# Binder variants against a metal-sulfur cluster assembly factor from Chitinophagaceae

Target sequence: MNIDITDPHYSEKMKVLQALYGVKDPELNINIVDLGLVYDIFINEEQKKVRIEMTLSTRSCPLGGIITNHARVAIEDELEGYEAEVELVWEPKWNYDNISAEGRAALGL

Starting binder sequence: GEPEKIEIKSKEDLRKVWDEIREIGLEIYRKHPDKFKGKIYLANASLREIDGKRYYYFALKAEFDGKEEIFKSFKALREFKKKIQ

Structure prediction before any mutation:
């Protein structure tokens, strides 16, 4: 996922990323950012709302609710006063190329 | 270039790294804004724990003067900034 350095919400988006680095897939024990599961971050400063778009490795992932709830709580803890929403999206489909080089090494890929 | 491995000991360390990446990136942009096509992105970031220590890896990507540039270290960023003076 790419963040534009000229974005007026750069600082808030980086705080969201910092929170999400602490959110791990419980089966893989790798954070969801390094797994390439986080697709986009949207900040609404006027309403104090943040929404992330993320995916899971499959639509039927039984841990999806745990991961998305952990992400929501982590973002709200980091951005005090903001309400977080985690939206699951299925396009583009997640694949191994979404995983960082370091994450691929950790998985033995 | 060779990726820089940046040790992160606190939340403040990571914030300072991100601020510095942005500061240098914006300085580069302001020198020749007409030569950049599109946005300057922070990409391929990773935060990894190795032997009880946390390390951050970054890539800053831009298209400058028709060529894709990828910077994976502060050294590379500062050298590029000097080169385009």
């Amino acid at each position: 996922m790419n963040i534009d350095i000229t974005d007026p919400h750069y600082s808030e988006k980086m705080k969201v990323l910092q929170a999400l680095y602490g959110v791990k897939d419980p089966e893989l024990n790798i954070n969801i950012v390094d797994l390439g599961l986080v697709y986009d971050i949207f900040i609404n400063e006027e309403q104090k709302k943040v929404r992330i778009e993320m995916t899971l490795s499959t639509r039927s992932c039984p841990l999806g609710g745990i991961i998305t709830n952990h992400a929501r709580v982590a973002i709200e803890d980091e951005l005090e006063g903001y309400e977080a929403e985690v939206e699951l999206v299925w396009e583009p489909k997640w694949n191994y190329d979404n995983i960082s080089a370091e994450g691929r090494a950790a998985l033995g890929l | 270039g060779e990726p820089e491995k940046i040790e992160i000991k606190s939340k403040e360390d990571l914030r300072k790294v991100w601020d510095e990446i942005r500061e240098i990136g914006l300085e580069i942009y302001r020198k020749h804004p007409d030569k950049f096509k599109g946005k300057i992105y922070l990409a391929n970031a990773s935060l990894r724990e190795i032997d009880g220590k946390r390390y951050y890896y970054f890539a800053l990507k831009a298209e400058f003067d028709g060529k894709e540039e990828i910077f994976k270290s502060f050294k590379a960023l500062r050298e590029f900034k000097k080169k385009i003076q």

All structures and outcomes here are computed predictions, untested by experiment.

## Asparagine in place of Arg22, leucine in place of Ala45

The starting binder was the first running best. Its helical Arg22 hydrogen-bonded to the backbone of target Ile5 and Asp7 and lay against Tyr10, while Ala45, on its first strand, grazed target Tyr21 and Asp34. By the model's reckoning, the variant was a far weaker binder. It had no reliable placement and was dropped. Asparagine may have been too short, or leucine too bulky.

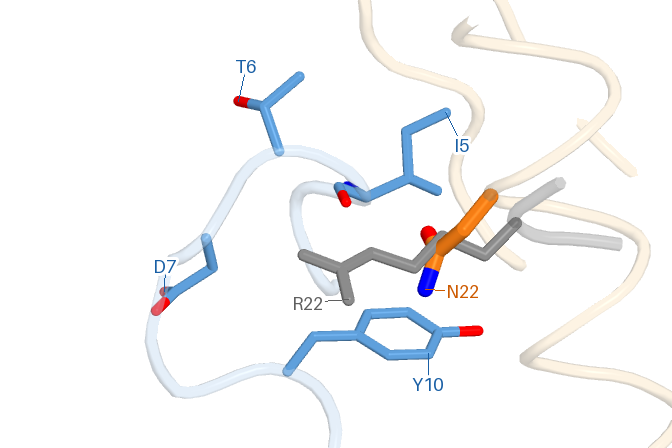
Asparagine at binder position 22, overlaid on the earlier pose near target Ile5, Asp7 and Tyr10, with the old side chain gray, the new orange and target residues blue. These views use one predicted model apiece and draw its polar contacts as dashes; some don't hold up in repeat predictions, and the text doesn't count them.

## Phenylalanine in place of Lys39

The binder's loop residue Lys39 rested against target Asp4. Introduced into this binder, phenylalanine was a large predicted setback and was discarded. The model could not place the variant confidently. An aromatic ring probably suited the acidic neighbor less than a flexible, positive side chain did.

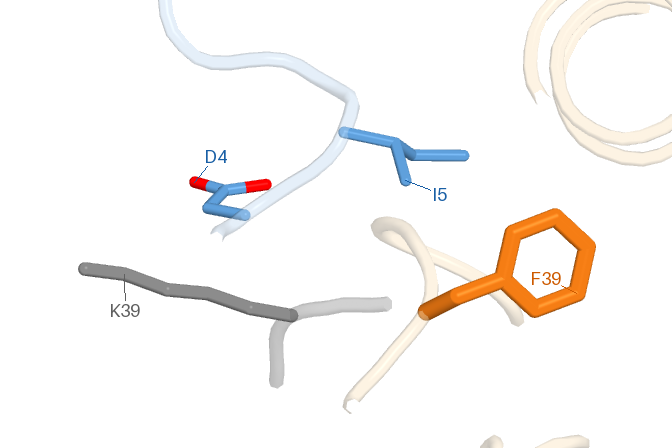
Phenylalanine at binder position 39, overlaid on the earlier pose near target Asp4 and Ile5.

## Alanine in place of Gly25, phenylalanine in place of Leu47

Binder Gly25 barely reached target Ile5, and binder Leu47 packed against target Tyr21. Benchmarked against the running best, the variant ranked lower for predicted binding and was set aside. Alanine met Ile5 and phenylalanine still met Tyr21, but binder Trp18 lost touch with that tyrosine. Either added bulk could have disturbed the fit.

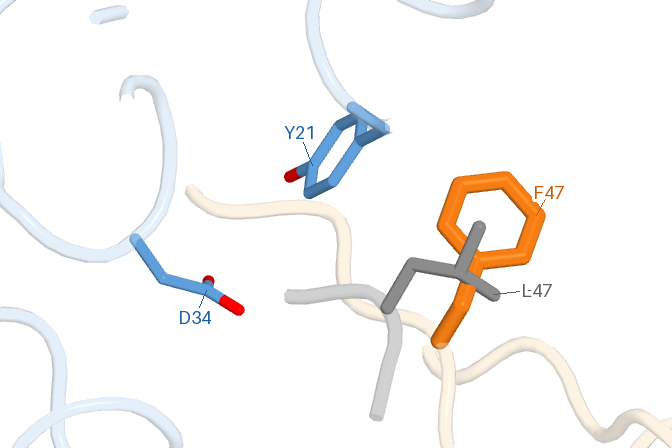
Phenylalanine at binder position 47, with target Tyr21 and Asp34.

## Arginine in place of Lys39, glutamate in place of Leu42

Binder Lys39 lay against target Asp4, while binder Leu42 paired its backbone with target Ile3 and packed against Met14. The model judged the variant a far weaker binder, and it was dropped. No dependable pose emerged. Since arginine preserved the positive charge, an acid beside nonpolar Met14 seemed the likelier cause, though neither replacement was tested alone.

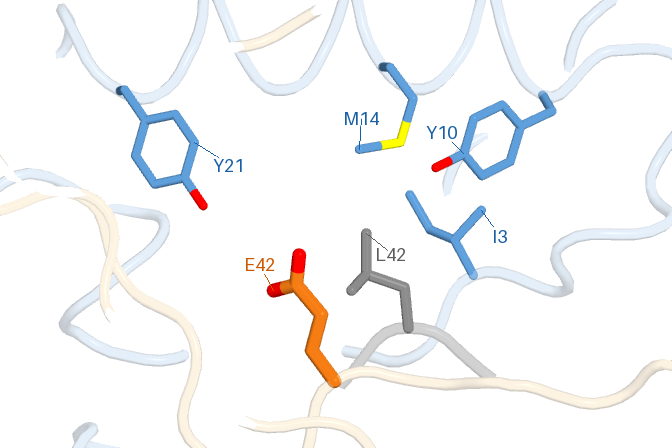
Glutamate at binder position 42, overlaid on the earlier pose near target Ile3, Tyr10, Met14 and Tyr21.

## Phenylalanine in place of Ile40, tryptophan in place of Leu42

Binder Ile40 and Leu42 paired their backbones with target Ile5 and Ile3, their side chains touching Ile5 and Met14, respectively. Together, the replacements were a setback for predicted binding and were not kept. Those contacts survived, and tryptophan also packed against Ile3, but binder Trp18 left target Tyr21. The rings may have been too large, although the contacts gave no clear explanation.

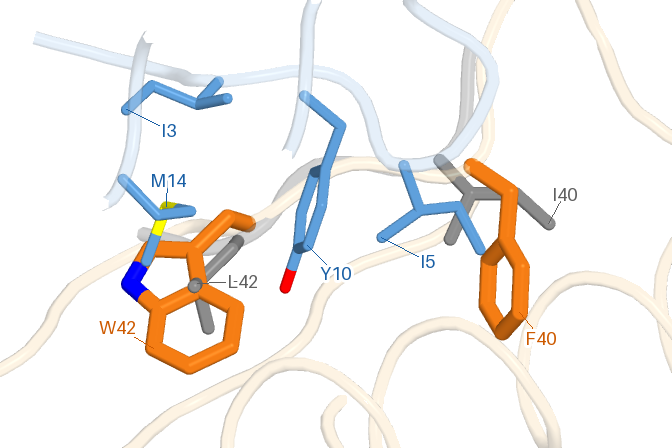
Phenylalanine and tryptophan at binder positions 40 and 42, with target Ile3, Ile5, Tyr10 and Met14.

## Methionine in place of Arg48

Binder Arg48, on the first strand, touched target Glu102 and hydrogen-bonded to its backbone. Against the running best, the variant ranked higher for predicted binding and took its place. Methionine gave up the hydrogen bond but packed against target Ile30, Asp34, Glu102 and Gly103. A flexible, nonpolar chain apparently fitted this patch better than arginine, despite the nearby acids.

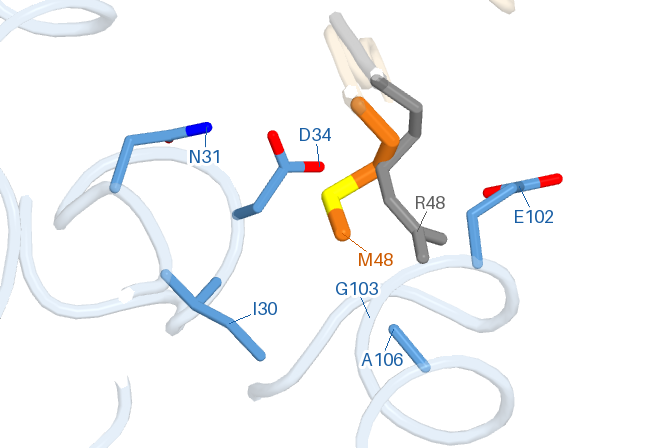
Methionine at binder position 48, with target Ile30, Asp34, Glu102 and Gly103.

## Phenylalanine in place of Leu47

In the new running best, binder Leu47 packed against target Tyr21, and its backbone hydrogen-bonded to Asn31 and Asp34. By the model's reckoning, the variant was a weaker binder, so leucine stayed. Phenylalanine kept the Tyr21 contact but lost those bonds, and binder Ser46 lost its bond to target Asp34. The larger ring probably nudged the strand out of position.

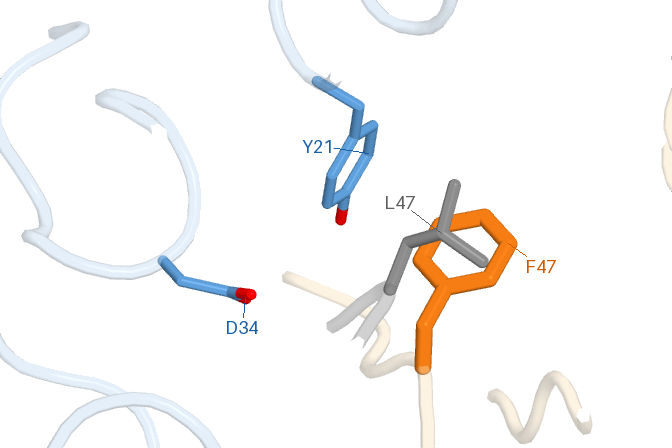
Phenylalanine at binder position 47, beside target Tyr21 and Asp34.

## Aspartate in place of Lys11

The binder's helical Lys11 touched target Gln18 and formed a salt bridge with Glu78. Introduced here, aspartate was roughly neutral for predicted binding and was not adopted. It lost the salt bridge but hydrogen-bonded to Gln18. The new bond may have compensated, or the bridge may have contributed little.

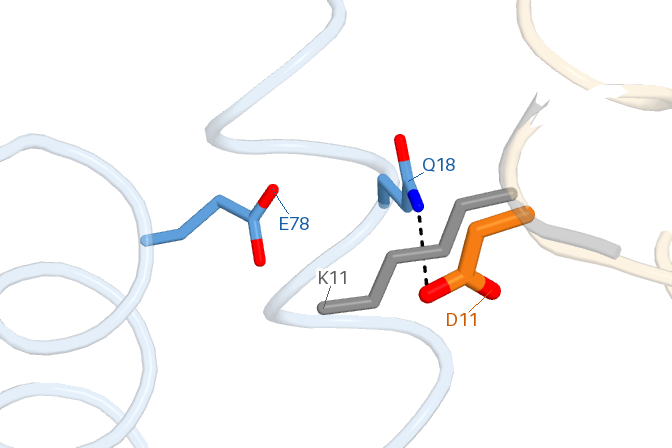
Aspartate at binder position 11, with target Gln18 and Glu78.

## Glutamine in place of Arg15, serine in place of Ala45

Binder Arg15 grazed target Lys15 and Gln18, and binder Ala45 grazed target Tyr21 and Asp34. Benchmarked against the running best, the variant ranked higher for predicted binding, and both replacements were kept. Glutamine hydrogen-bonded to Gln18, while serine only brushed the target. That bond, or removing a positive charge near Lys15, may have helped, but the credit could not be divided.

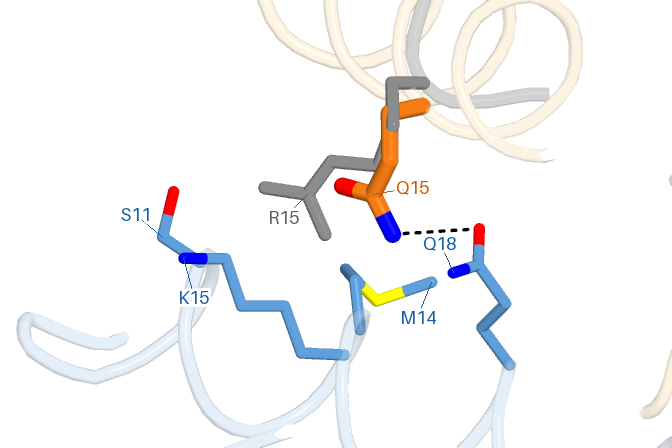
Glutamine at binder position 15, with target Lys15 and Gln18.

## Alanine in place of Asn44, arginine in place of Tyr57

Binder Asn44 scarcely touched target Met1, while Tyr57, on the binder's second strand, lay against target Glu102. The model rated the variant a stronger binder, and it became the running best. Arginine added a salt bridge to Glu102, and alanine made no lasting contact. Binder Ser45 and Ser46 gained hydrogen bonds to target Tyr21, while binder Gln15 lost its bond to target Gln18. Charge pairing was a plausible reason for the gain, though alanine may also have let the strand settle.

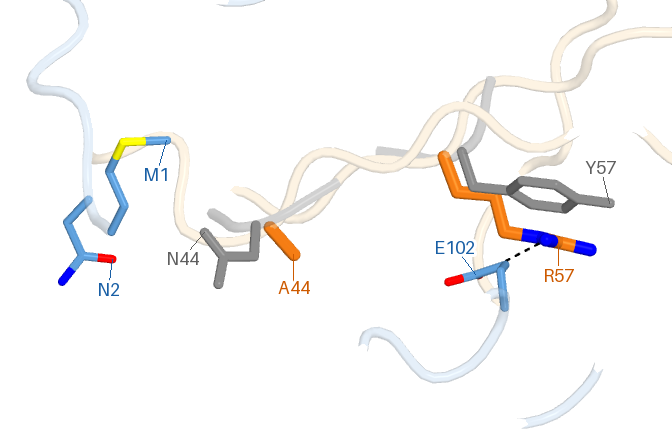
Alanine and arginine at binder positions 44 and 57, with target Met1, Asn2 and Glu102.

## Glutamate in place of Arg22, aspartate in place of Ser46

Binder Arg22 bonded to the backbone of target Ile5 and touched Tyr10. Binder Ser46 hydrogen-bonded to target Asp34 and Glu102 and, through its backbone, to Tyr21. The pair was a large setback for predicted binding and was discarded. Glutamate kept only the Tyr10 contact, aspartate sat near the like-charged Asp34, and the binder shifted, unpairing its Ile40 from target Ile5. Swapping hydrogen-bond donors for acids probably hurt, at either site or both.

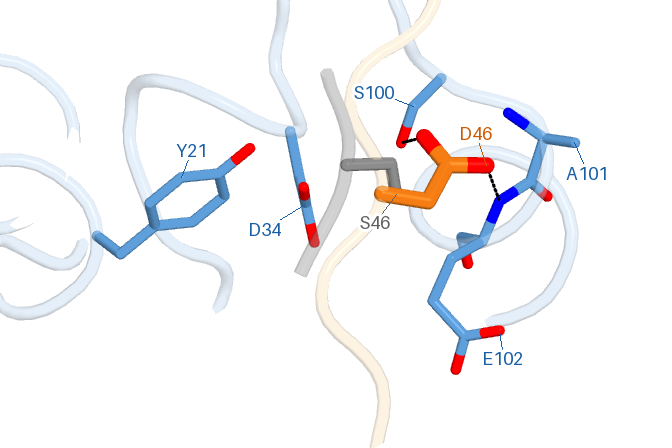
Aspartate at binder position 46, with target Tyr21, Asp34 and Glu102.

## Serine in place of Trp18, arginine in place of Met48

The binder's helical Trp18 packed against target Tyr10, Met14, Leu17, Gln18 and Tyr21, and binder Met48 covered target Ile30, Asp34, Glu102 and Gly103. Against the running best, the variant ranked far lower for predicted binding and was dropped. Serine only skimmed Tyr10 and Met14, while arginine touched Glu102 and Ala106. Losing nonpolar packing at both sites likely added up.

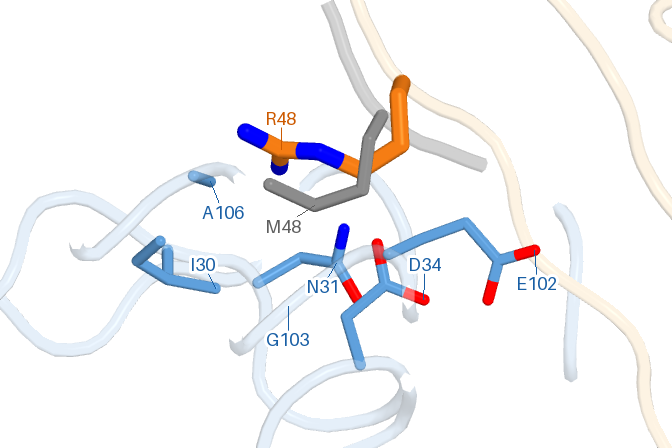
Arginine at binder position 48, with target Ile30, Asp34, Glu102 and Ala106.

## Aspartate in place of Lys11, phenylalanine in place of Tyr41

Binder Lys11 touched target Gln18 and bridged to Glu78, while binder Tyr41 lay along target Asn2, Ile3 and Asp4. By the model's reckoning, the variant was a far weaker binder, and neither replacement was kept. Aspartate sat near the like-charged Glu78, phenylalanine touched Met1 and Asn2, and binder Ser45 and Ser46 lost hydrogen bonds to the target. Aspartate alone had been neutral in an earlier binder, which cast suspicion on the missing tyrosine hydroxyl or on the combination.

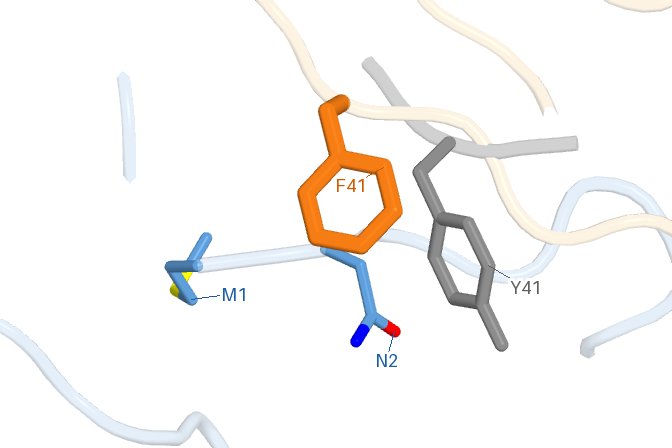
Phenylalanine at binder position 41 near target Met1 and Asn2, with the old binder overlaid on the new pose.

## Phenylalanine in place of Trp18

Binder Trp18 spread across target Tyr10, Met14, Leu17, Gln18 and Tyr21, with its backbone bonded to Tyr10. Introduced into this binder, phenylalanine was about neutral for predicted binding, and tryptophan stayed. The smaller ring kept only the backbone bond and the Met14 packing. This suggested that tryptophan's wider reach was dispensable, and that losing its Tyr21 contact did not alone explain earlier setbacks.

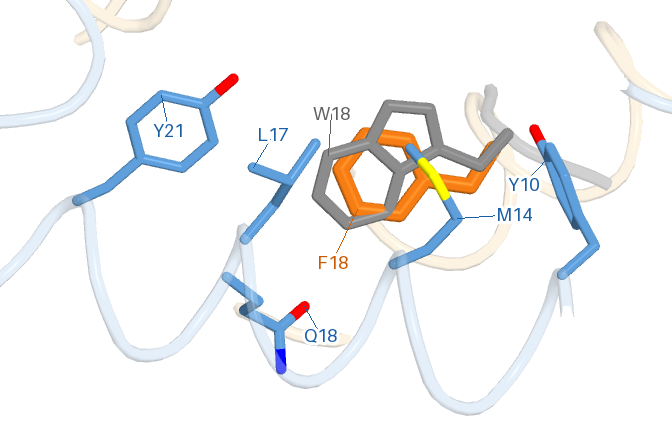
Phenylalanine at binder position 18, with target Tyr10, Met14, Leu17, Gln18 and Tyr21.

## Alanine in place of Ser46

Binder Ser46 hydrogen-bonded to target Asp34, Glu102 and Tyr21. Benchmarked against the running best, the variant ranked lower for predicted binding and was set aside. Alanine merely rested against Glu102. Since the replacement removed only a hydroxyl, that group's bonding to the acids probably helped anchor the strand.

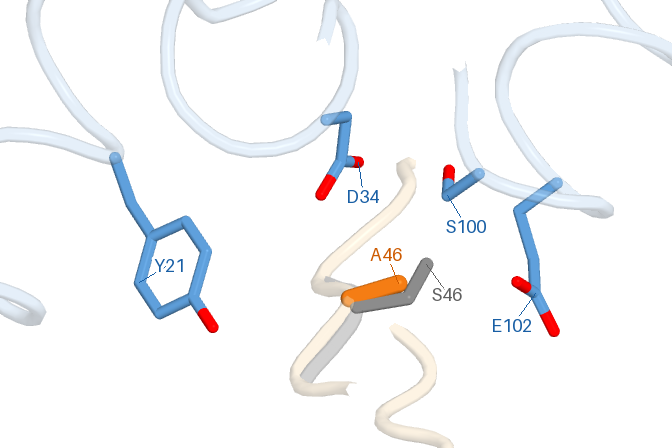
Alanine at binder position 46, with target Tyr21, Asp34 and Glu102.

## Histidine in place of Ile40

Binder Ile40 packed against target Ile5 and paired backbones with it. The model judged the variant a far weaker binder, so isoleucine stayed. Histidine kept the pairing and added a backbone bond to target Asp4, but it packed against Asp4 and Thr6 instead of Ile5. The polar ring was probably a poor substitute for nonpolar contact with Ile5.

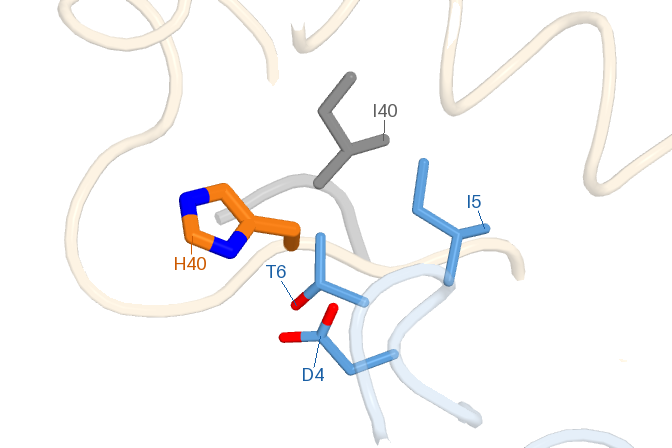
Histidine at binder position 40, with target Asp4, Ile5 and Thr6.

## Tyrosine in place of Lys11, asparagine in place of Leu42

Binder Lys11 contacted target Gln18 and Glu78, and binder Leu42 contacted target Ile3 and Met14. Together, the replacements were a large predicted setback and were discarded. The model found no trustworthy pose. Position 11 had once tolerated aspartate, so a polar group beside Met14 seemed the likelier problem, though tyrosine's bulk could have contributed.

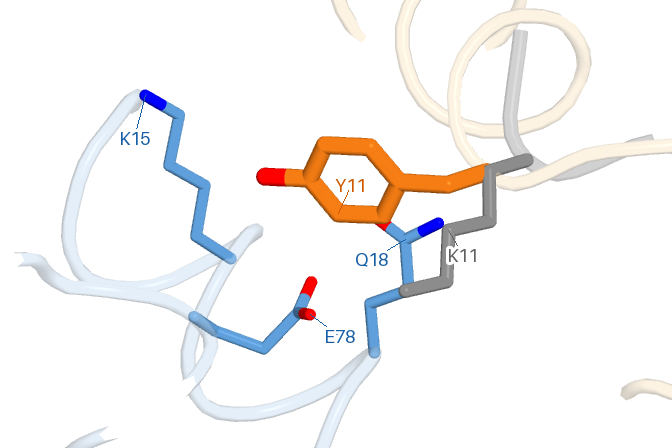
Tyrosine at binder position 11, overlaid on the earlier pose near target Lys15, Gln18 and Glu78.

## Proline in place of Leu42, arginine in place of Met48

Binder Leu42 paired with the backbone of target Ile3 and touched Met14, while binder Met48 filled the patch around target Ile30 and Gly103. Against the running best, the variant ranked far lower for predicted binding and was dropped. The binder shifted, bringing proline to target Leu17 and Tyr21, and arginine barely reached Glu102. Proline lacks a backbone amide hydrogen, so it probably broke the Ile3 pairing, compounding the loss of methionine.

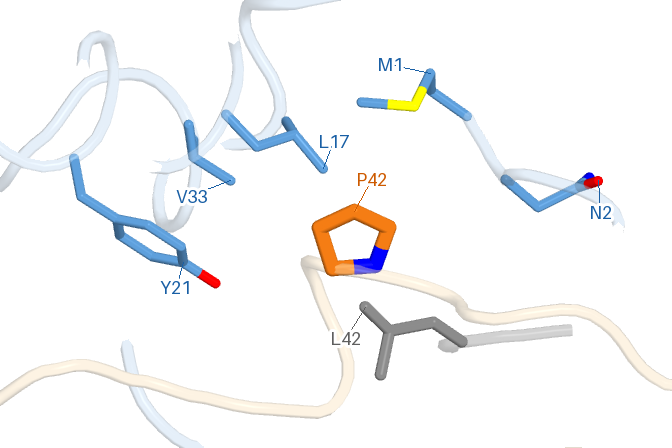
Proline at binder position 42 near target Leu17, Tyr21 and Val33, with the old binder overlaid on the new pose.

## The final design

The overall best carried Gln15, Ala44, Ser45, Met48 and Arg57. It ranked far above the starting binder for predicted binding, with a confidently modelled interface.

Final binder sequence: GEPEKIEIKSKEDLQKVWDEIREIGLEIYRKHPDKFKGKIYLAASSLMEIDGKRYYRFALKAEFDGKEEIFKSFKALREFKKKIQ

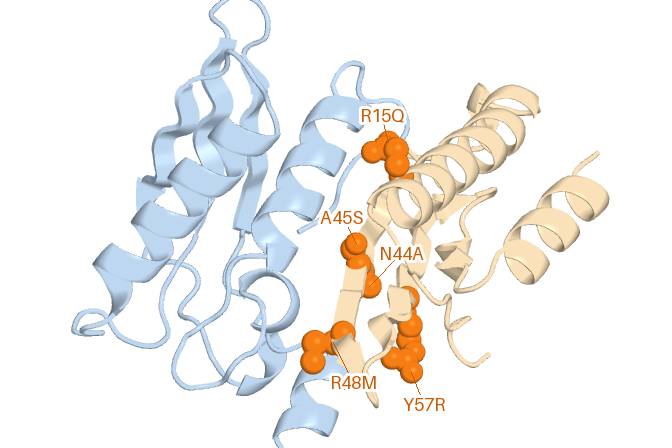
The whole final complex, with the target pale blue, the binder pale orange and side chains that differ from the start as orange spheres.

## What the predictions favored for this target

The predictions favored backbone pairing with the target's N-terminal segment through binder positions 40 and 42, with aliphatic side chains against target Ile5 and Met14. Every variant altering either position fared worse, although only histidine at 40 was tested alone. Nearby, they favored keeping binder Lys39 and, less certainly, Tyr41.

Farther along the binder's strand, they favored a small hydroxyl at 46 for target Asp34 and Glu102, leucine over phenylalanine at 47 against Tyr21, and methionine over arginine at 48 by Ile30 and Gly103. Binder Arg57 opposite Glu102, along with Gln15, Ala44 and Ser45, had support only from paired replacements.

On the binder's helix, either tryptophan or phenylalanine served at 18 against target Met14, Arg22 appeared worth keeping for its reach to the target backbone, and Lys11's salt bridge seemed optional. The predictions disfavored variants that put acids beside the target's acids, polar groups or bulky rings at the aliphatic positions, or proline in the pairing strand.